Substitutions in a minibinder against ferrous iron transport protein A

The target was ferrous iron transport protein A from Flavobacteriales.

Target sequence: MNHTFEPKMDLQKTIAHLKIDESARISGYTSEEIPVKLYELGLLPGSEIILKKRLPFGGPICIQMTENDNLIALRKSEASSILIESI

Starting binder sequence: PSEIAKEIMKVMKKIAKLWAKESKQIAKGNYPEKEIKKKADYLIKLVGKMDDKKKKKAAKIIKAAKKDPNKMAELEVLEVELIEMLLDYLEANQ

Here is the predicted structure of the unmutated complex.
């Protein structure tokens, strides 16, 4: 009957906000359509990641998954679509 | 600036245009495979003028990605690695 949850997109932290060597856990996405890339690479809610590299001028970033140490490159737009929470 | 430094700047301009095209493809729900491969070609040609060993490594990854779509993620990581190397070169050589 009462659904009190509310997505607040304009206050949510994303992968794009991380600093180099900062860890976080994926909590969700900014859109209901999840790119196949994210699903197939295992960038799912509950996954823990670390920001490893950030190119300047709006270039891509590189994160590392703590589970398997795999590196994944994300465009700034992709990183901005992935919600995170502090660990 | 050296001739290699000038060429790095030229290639980075082309890559920035491809980043913009990729953003448009992502907004449409498309994976920008063509743009990724084109950036890889630009980068490997330039790296080949600087480091033959890295050229060979990059060519191997690109060839693998052409045969196996699951290797495209490795190509995207390679892009970041190669661009960092080029930007470090620019900083060192003004």
């Amino acid at each position: 009957m009462n659904h009190t949850f509310e997505p607040k997109m304009d206050l949510q932290k994303t992968i794009a906000h991380l600093k180099i060597d900062e860890s976080a856990r994926i909590s969700g996405y900014t859109s209901e359509e999840i790119p196949v890339k994210l699903y197939e690479l295992g960038l799912l809610p509950g996954s823990e990641i670390i920001l490893k590299k950030r190119l300047p001028f709006g270039g891509p970033i590189c994160i590392q998954m703590t589970e398997n140490d795999n590196l994944i490159a994300l465009r700034k737009s992709e990183a901005s679509s992935i919600l995170i929470e502090s660990i | 600036p050296s001739e290699i430094a000038k060429e790095i700047m030229k290639v980075m301009k082309k890559i920035a245009k491809l980043w913009a095209k990729e953003s448009k493809q992502i907004a449409k729900g498309n994976y920008p495979e063509k743009e990724i491969k084109k950036k890889a070609d630009y980068l490997i040609k330039l790296v080949g003028k600087m480091d033959d060993k890295k050229k060979k490594k990059a060519a191997k990854i690109i060839k693998a990605a052409k045969k196996d779509p699951n290797k495209m993620a490795e190509l995207e990581v390679l892009e970041v690695e190669l661009i960092e190397m080029l930007l470090d070169y620019l900083e060192a050589n003004q």

All structures and binding outcomes described here were predicted by computation, and none was measured in an experiment.

1. S23→D replaced a serine in the binder's first helix that had no consistent contact with the target. Introducing it decreased the predicted affinity, so the starting sequence remained the working design. The aspartate formed a salt bridge with target R75, and binder I8, M9 and M12 picked up contacts at target F57 or L55. However, binder W19, E22 and A73 lost their packing against target G59, R75 and L41, respectively. The new charge pair may have cost more in rearrangement than it returned.

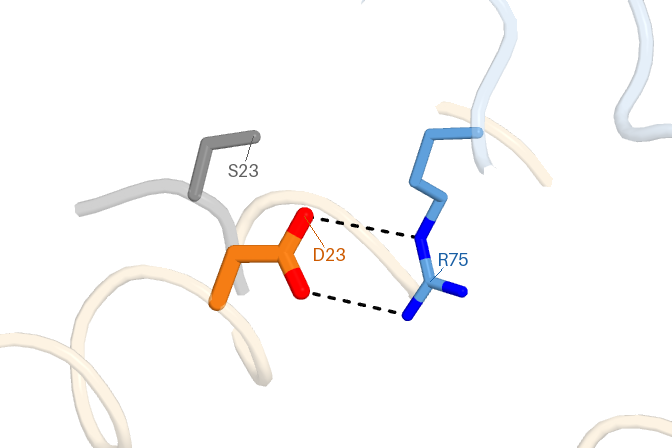
S23→D is shown beside target R75, with the old side chain in gray, the new one in orange and the target in blue. Throughout, dashed lines are the polar contacts of just the one model drawn; the text counts only contacts that most of the models share.

2. I26→S + A73→V + E81→K + I83→V changed binder residues that had, in order, grazed target R75 and E78, rested on L41, grazed K53 and rested on L55. This variant was predicted to underperform the working design by a wide margin. It had no reliable placement on the target. A lysine near target K53 could have been repelled, but no single substitution could be blamed.

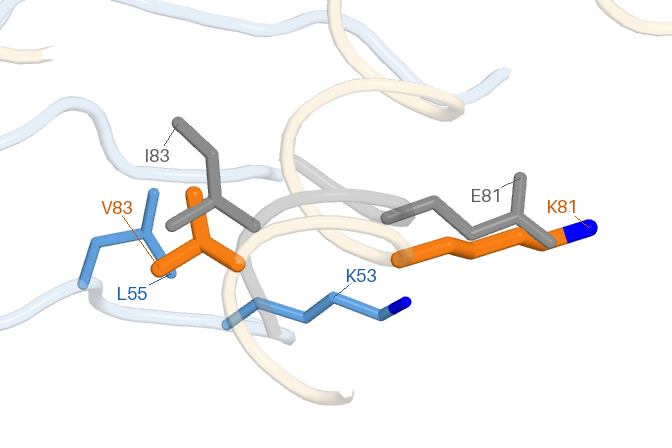
I83→V and E81→K are overlaid on the earlier pose, with target K53 and L55.

3. I26→M + P32→L + E76→D + V80→L altered three binder residues around target R75: I26 brushed it, P32 lay against it, and E76 formed salt bridges to both it and target K37. The fourth, V80, sat on target K53, L55 and P60. I'd call this set a heavy loser for predicted binding. No dependable pose emerged. Possibly the shorter acid fell short of its partners, or leucine crowded the site that valine had filled.

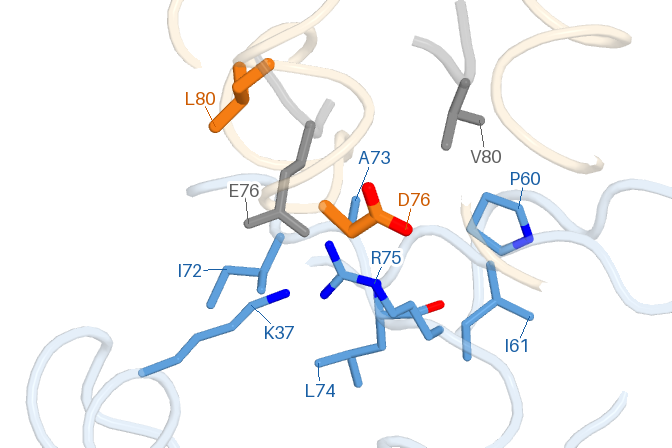
V80→L and E76→D are overlaid on the earlier pose, among target residues including K37, P60 and R75.

4. A16→V enlarged an alanine in the binder's first helix that made no stable target contact. With this substitution, the predicted affinity fell sharply. The valine lay against target C62 and L71, but with the binder docked in a different way. That hydrophobic contact apparently did not make up for leaving the original arrangement.

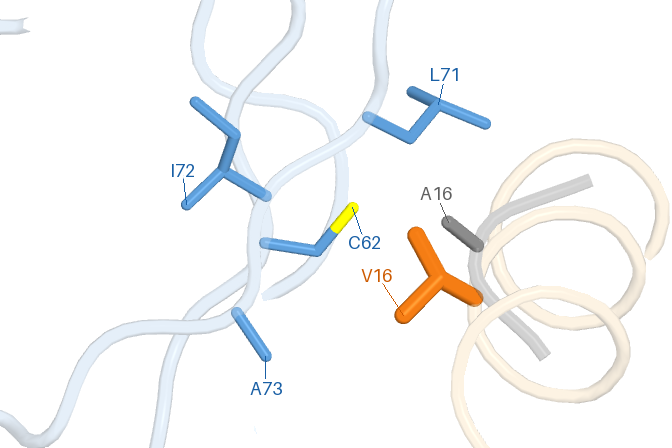
A16→V is shown in the variant's pose, with target C62, L71, I72 and A73.

5. I26→V shortened by one carbon a first-helix side chain that had only skimmed target R75 and E78. Introducing it into the binder increased the predicted affinity, and this variant became the working design. V26 now packed against target R75. The smaller branched side chain probably fitted more comfortably beside the arginine, whose hydrocarbon stem offers a surface for nonpolar contact.

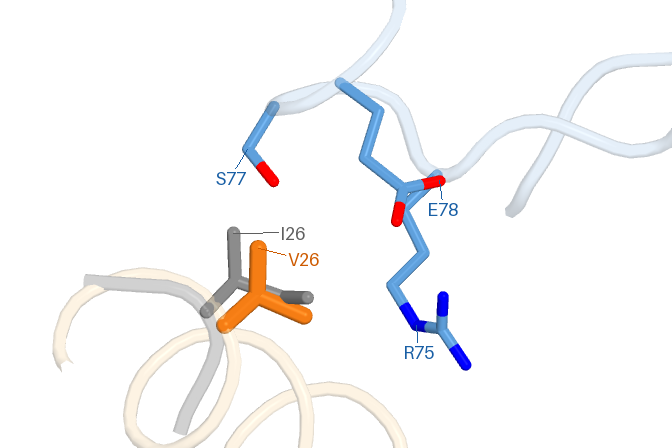
I26→V is shown with target R75, S77 and E78.

6. V26→Y + I36→Y + V77→M + E84→Q replaced binder V26, which lay against target R75, and I36, which grazed it. Binder V77 had covered target L71, I72 and A73, and E84 had formed a salt bridge with target K53. The variant was predicted to fall far short of the working design. The binder shifted, neither tyrosine held a contact, and M77 and Q84 moved to target F57 and P60, respectively. Binder P32 came off target R75, and V80 off target K53 and P60. Added bulk and the missing charge were both plausible causes.

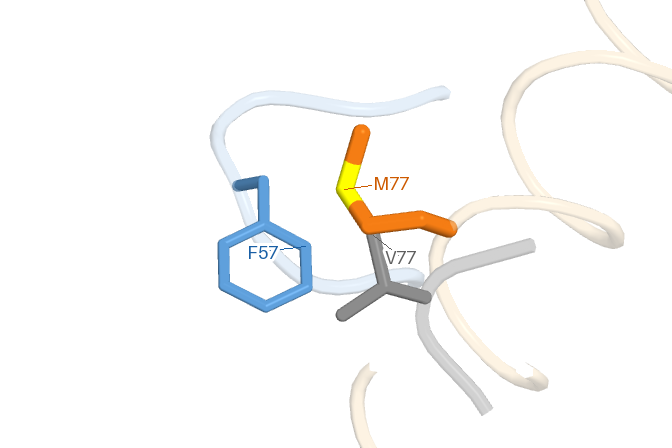
V77→M is shown in the variant's pose, with target F57.

7. A16→V was tried again, now in the binder carrying V26, where the alanine still had no regular target partner. I'd call it a major loss for predicted binding. The valine again met target C62 and L71 in a different pose, suggesting that V26 was not enough to hold the original one.

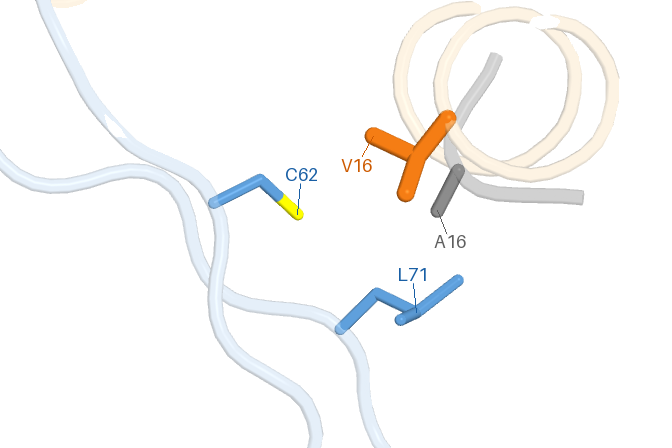
A16→V is shown in this variant's pose, with target C62 and L71.

8. S23→D also returned alongside V26, replacing a binder serine that now lightly touched target S77. With it, the computed affinity dropped steeply. D23 again paired with target R75, and the binder shifted, bringing I8 and M9 onto target F57 and M12 onto target L55. Binder W19 lost target L55, and P32 lost target R75. As in the first variant, the extra salt bridge seemed to come at the expense of existing packing.

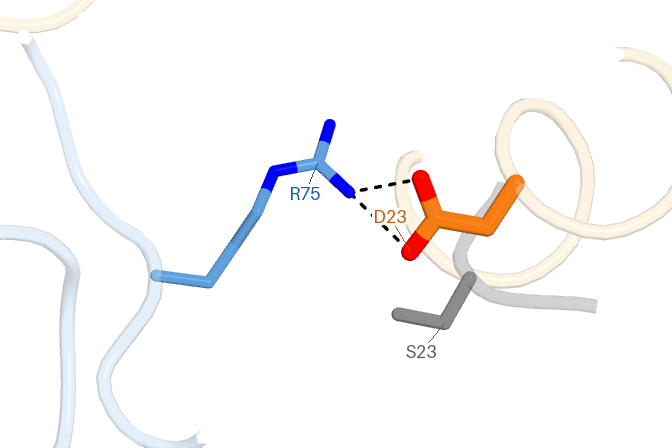
S23→D is shown in the variant's pose, with target R75.

9. I4→M changed a residue near the binder's amino terminus that had no lasting contact with the target. Introducing it left the predicted affinity about the same, and it was not carried forward. The methionine found no partner either, as might be expected of a swap between nonpolar residues outside the interface.

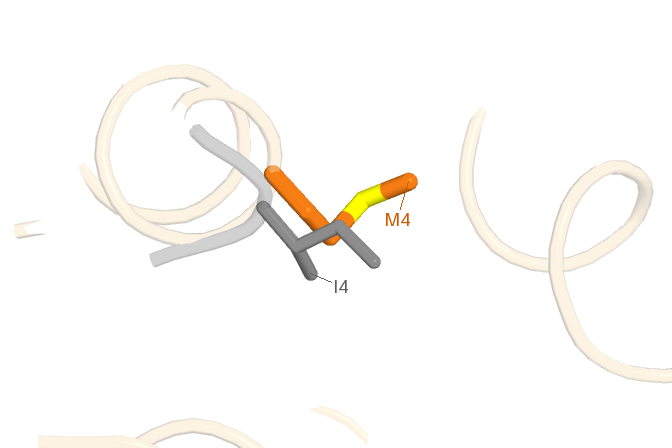
I4→M is shown, with no target residue near enough to draw.

10. Y31→E put an acid in place of a binder loop tyrosine that had brushed target K37. This binder was predicted to underperform the working design badly. The glutamate made no consistent target contact, and the pose shifted, separating target R75 from both binder P32 and its salt-bridge partner, binder E76. The tyrosine's slight contact did not explain so large a loss. It may have supported the loop that presented P32.

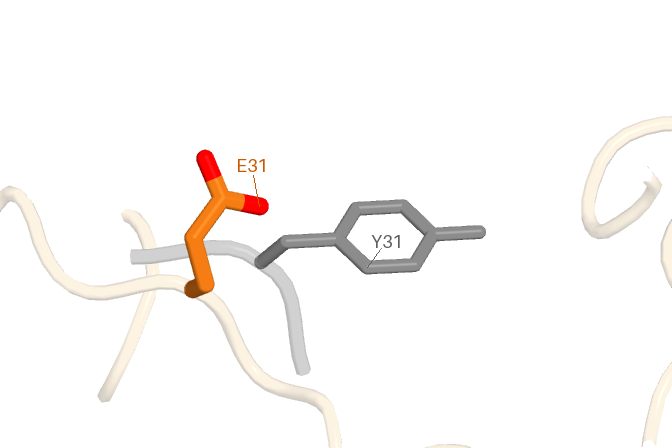
Y31→E is shown in the variant's pose, with no target residue near enough to draw.

11. E84→D shortened the acid in the binder's fourth helix that had formed a salt bridge with target K53. I'd call it a severe setback for modelled binding. The aspartate paired with target R75 instead, in a shifted pose. Since the charge was unchanged, glutamate's extra reach probably mattered, although aspartate's poorer fit in helices could also have contributed.

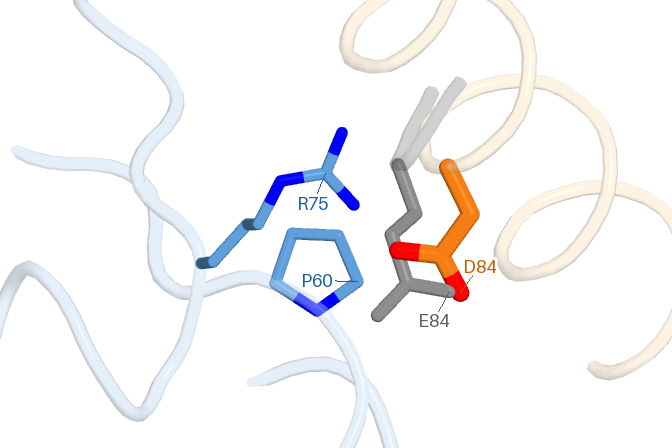
E84→D is shown in the variant's pose, with target P60 and R75.

12. E76→D + V77→S + E81→I + E84→L all fell in the binder's fourth helix. E76 had paired with target K37 and R75, V77 had covered target L71 to A73, E81 had grazed target L71, and E84 had paired with target K53. With these substitutions, the predicted affinity fell a long way. The binder could not be placed with confidence. Removing or shortening acids that faced basic residues, while making a hydrophobic contact polar, likely undermined several attachment points at once.

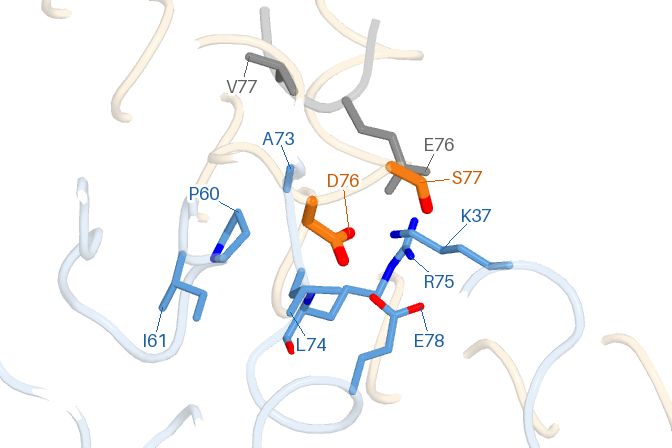
E76→D and V77→S are overlaid on the earlier pose, among target residues including K37, A73 and R75.

13. V26→A + P32→L + I83→L + E84→I replaced two binder residues resting on target R75, one on target L55, and the acid paired with target K53. Introducing them greatly decreased the predicted affinity. A26 made only glancing contacts and L32 none that held, while L83 kept target L55 and I84 lay against target K53 with no charge to pair. In the shifted pose, binder W19 moved from target L55 and G59 to A73 and R75. Looser packing at positions 26 and 32 and the lost salt bridge may together have let the binder slide.

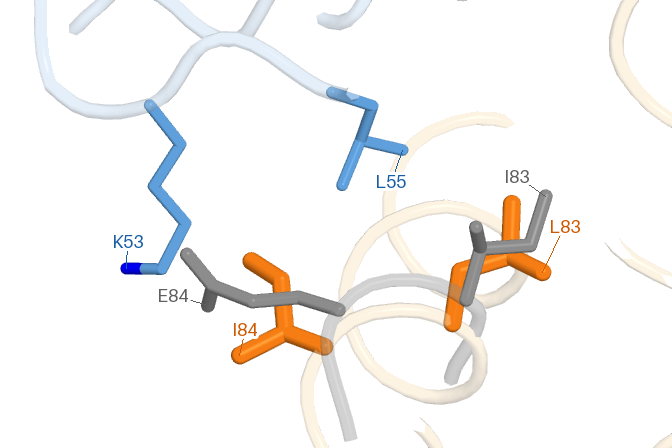
E84→I and I83→L are shown with target K53 and L55.

14. E22→P + Y31→R + V80→L + E84→F replaced the binder glutamates paired with target R75 and K53, the tyrosine grazing target K37, and the valine seated on target K53, L55 and P60. The variant trailed the working design by a large margin in predicted binding. There was no trustworthy pose to interpret. The removal of two salt-bridging acids was a likely factor, as was proline, which interrupts a helix's backbone hydrogen bonds.

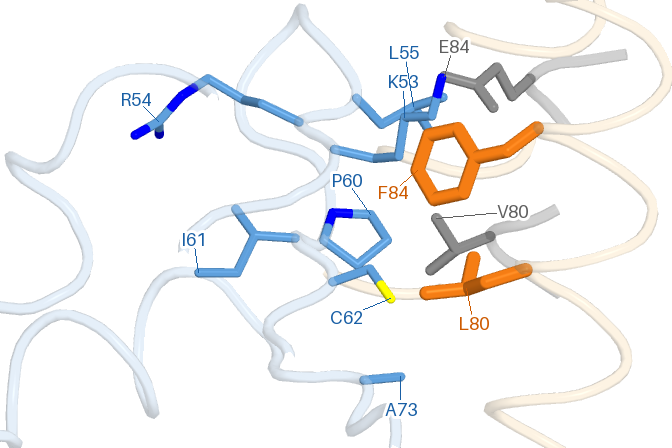
V80→L and E84→F are shown with target residues including K53, L55, P60 and C62.

15. S23→R put a long, positively charged side chain where the binder's serine had skimmed target S77. I'd call it a big loser for predicted binding. In a different pose, the arginine lay against target I20, formed a salt bridge with target D21 and hydrogen-bonded to the backbone of target K52. Its size and charge may have been poorly tolerated near target R75.

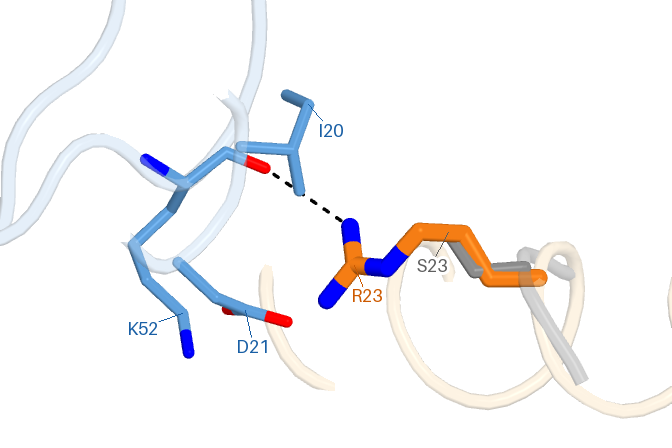
S23→R is shown in the variant's pose, with target I20, D21 and K52.

16. A16→V + S23→D + K55→L + A58→G combined two substitutions in the binder's first helix with two in its third. Of the old residues, S23 lightly touched target S77, and the others had no persistent target contact. With all four, the predicted affinity rose, and the variant became the working design. V16 now rested on target F57, D23 hydrogen-bonded to target S77, and binder W19 gained contact with target G58. The binder's own L55 and G58 stayed off the interface. Because A16→V and S23→D had each been unfavorable alone, the third-helix changes may have adjusted the fold to accommodate them, or the two may have compensated for each other. No variant separated these possibilities.

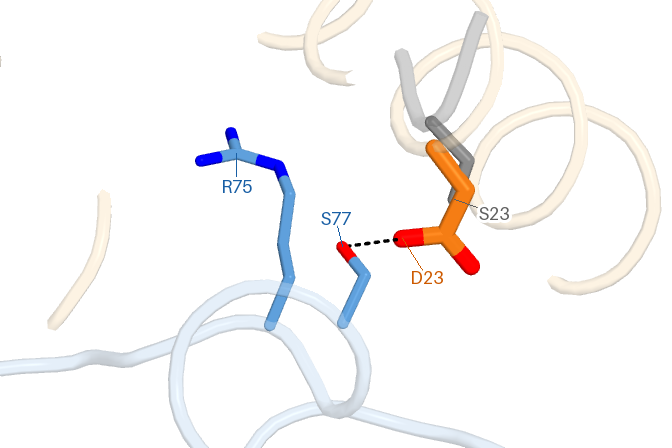
S23→D is shown with target R75 and S77.

The best design overall was variant 16, carrying A16→V + S23→D + I26→V + K55→L + A58→G relative to the start. It was predicted to bind far better than the starting binder, and its interface was modelled with confidence.

Final binder sequence: PSEIAKEIMKVMKKIVKLWAKEDKQVAKGNYPEKEIKKKADYLIKLVGKMDDKKLKKGAKIIKAAKKDPNKMAELEVLEVELIEMLLDYLEANQ

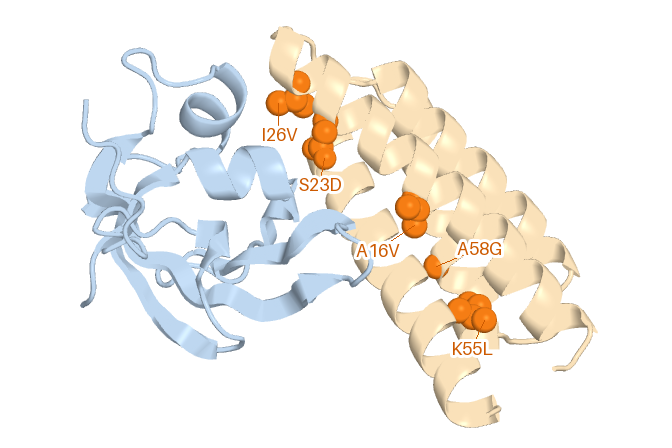
The final complex is shown with the target in pale blue, the binder in pale orange and the side chains that differ from the start as orange spheres.

The predictions favored a binder that met this target with both nonpolar packing and well-placed acids. In the first helix, the large aromatic W19 covered target L55 and F57 through P60, with V16 beside it on target F57. In the fourth helix, compact V77 covered target L71 to A73, V80 sat on target K53, L55, P60 and C62, and I83 and L87 met target L55 and P56, respectively. These fourth-helix hydrophobic residues were changed only in groups or not at all, so their individual tolerances remained uncertain.

Three binder glutamates supplied the salt bridges: E22 to target R75, E76 to target K37 and R75, and E84 to target K53. At position 84, even aspartate was strongly disfavored. Around target R75, the predictions preferred valine to isoleucine at binder position 26 and favored keeping the loop residues Y31 and P32, although only Y31 was tested alone.

The predictions argued against shortening or removing the bridging acids, placing arginine at binder position 23, and replacing several established contact residues at once. They favored V16 and D23 only together with the third-helix substitutions, so those four are best kept as a set. Whenever a new contact came with a shifted or different pose, predicted binding was worse.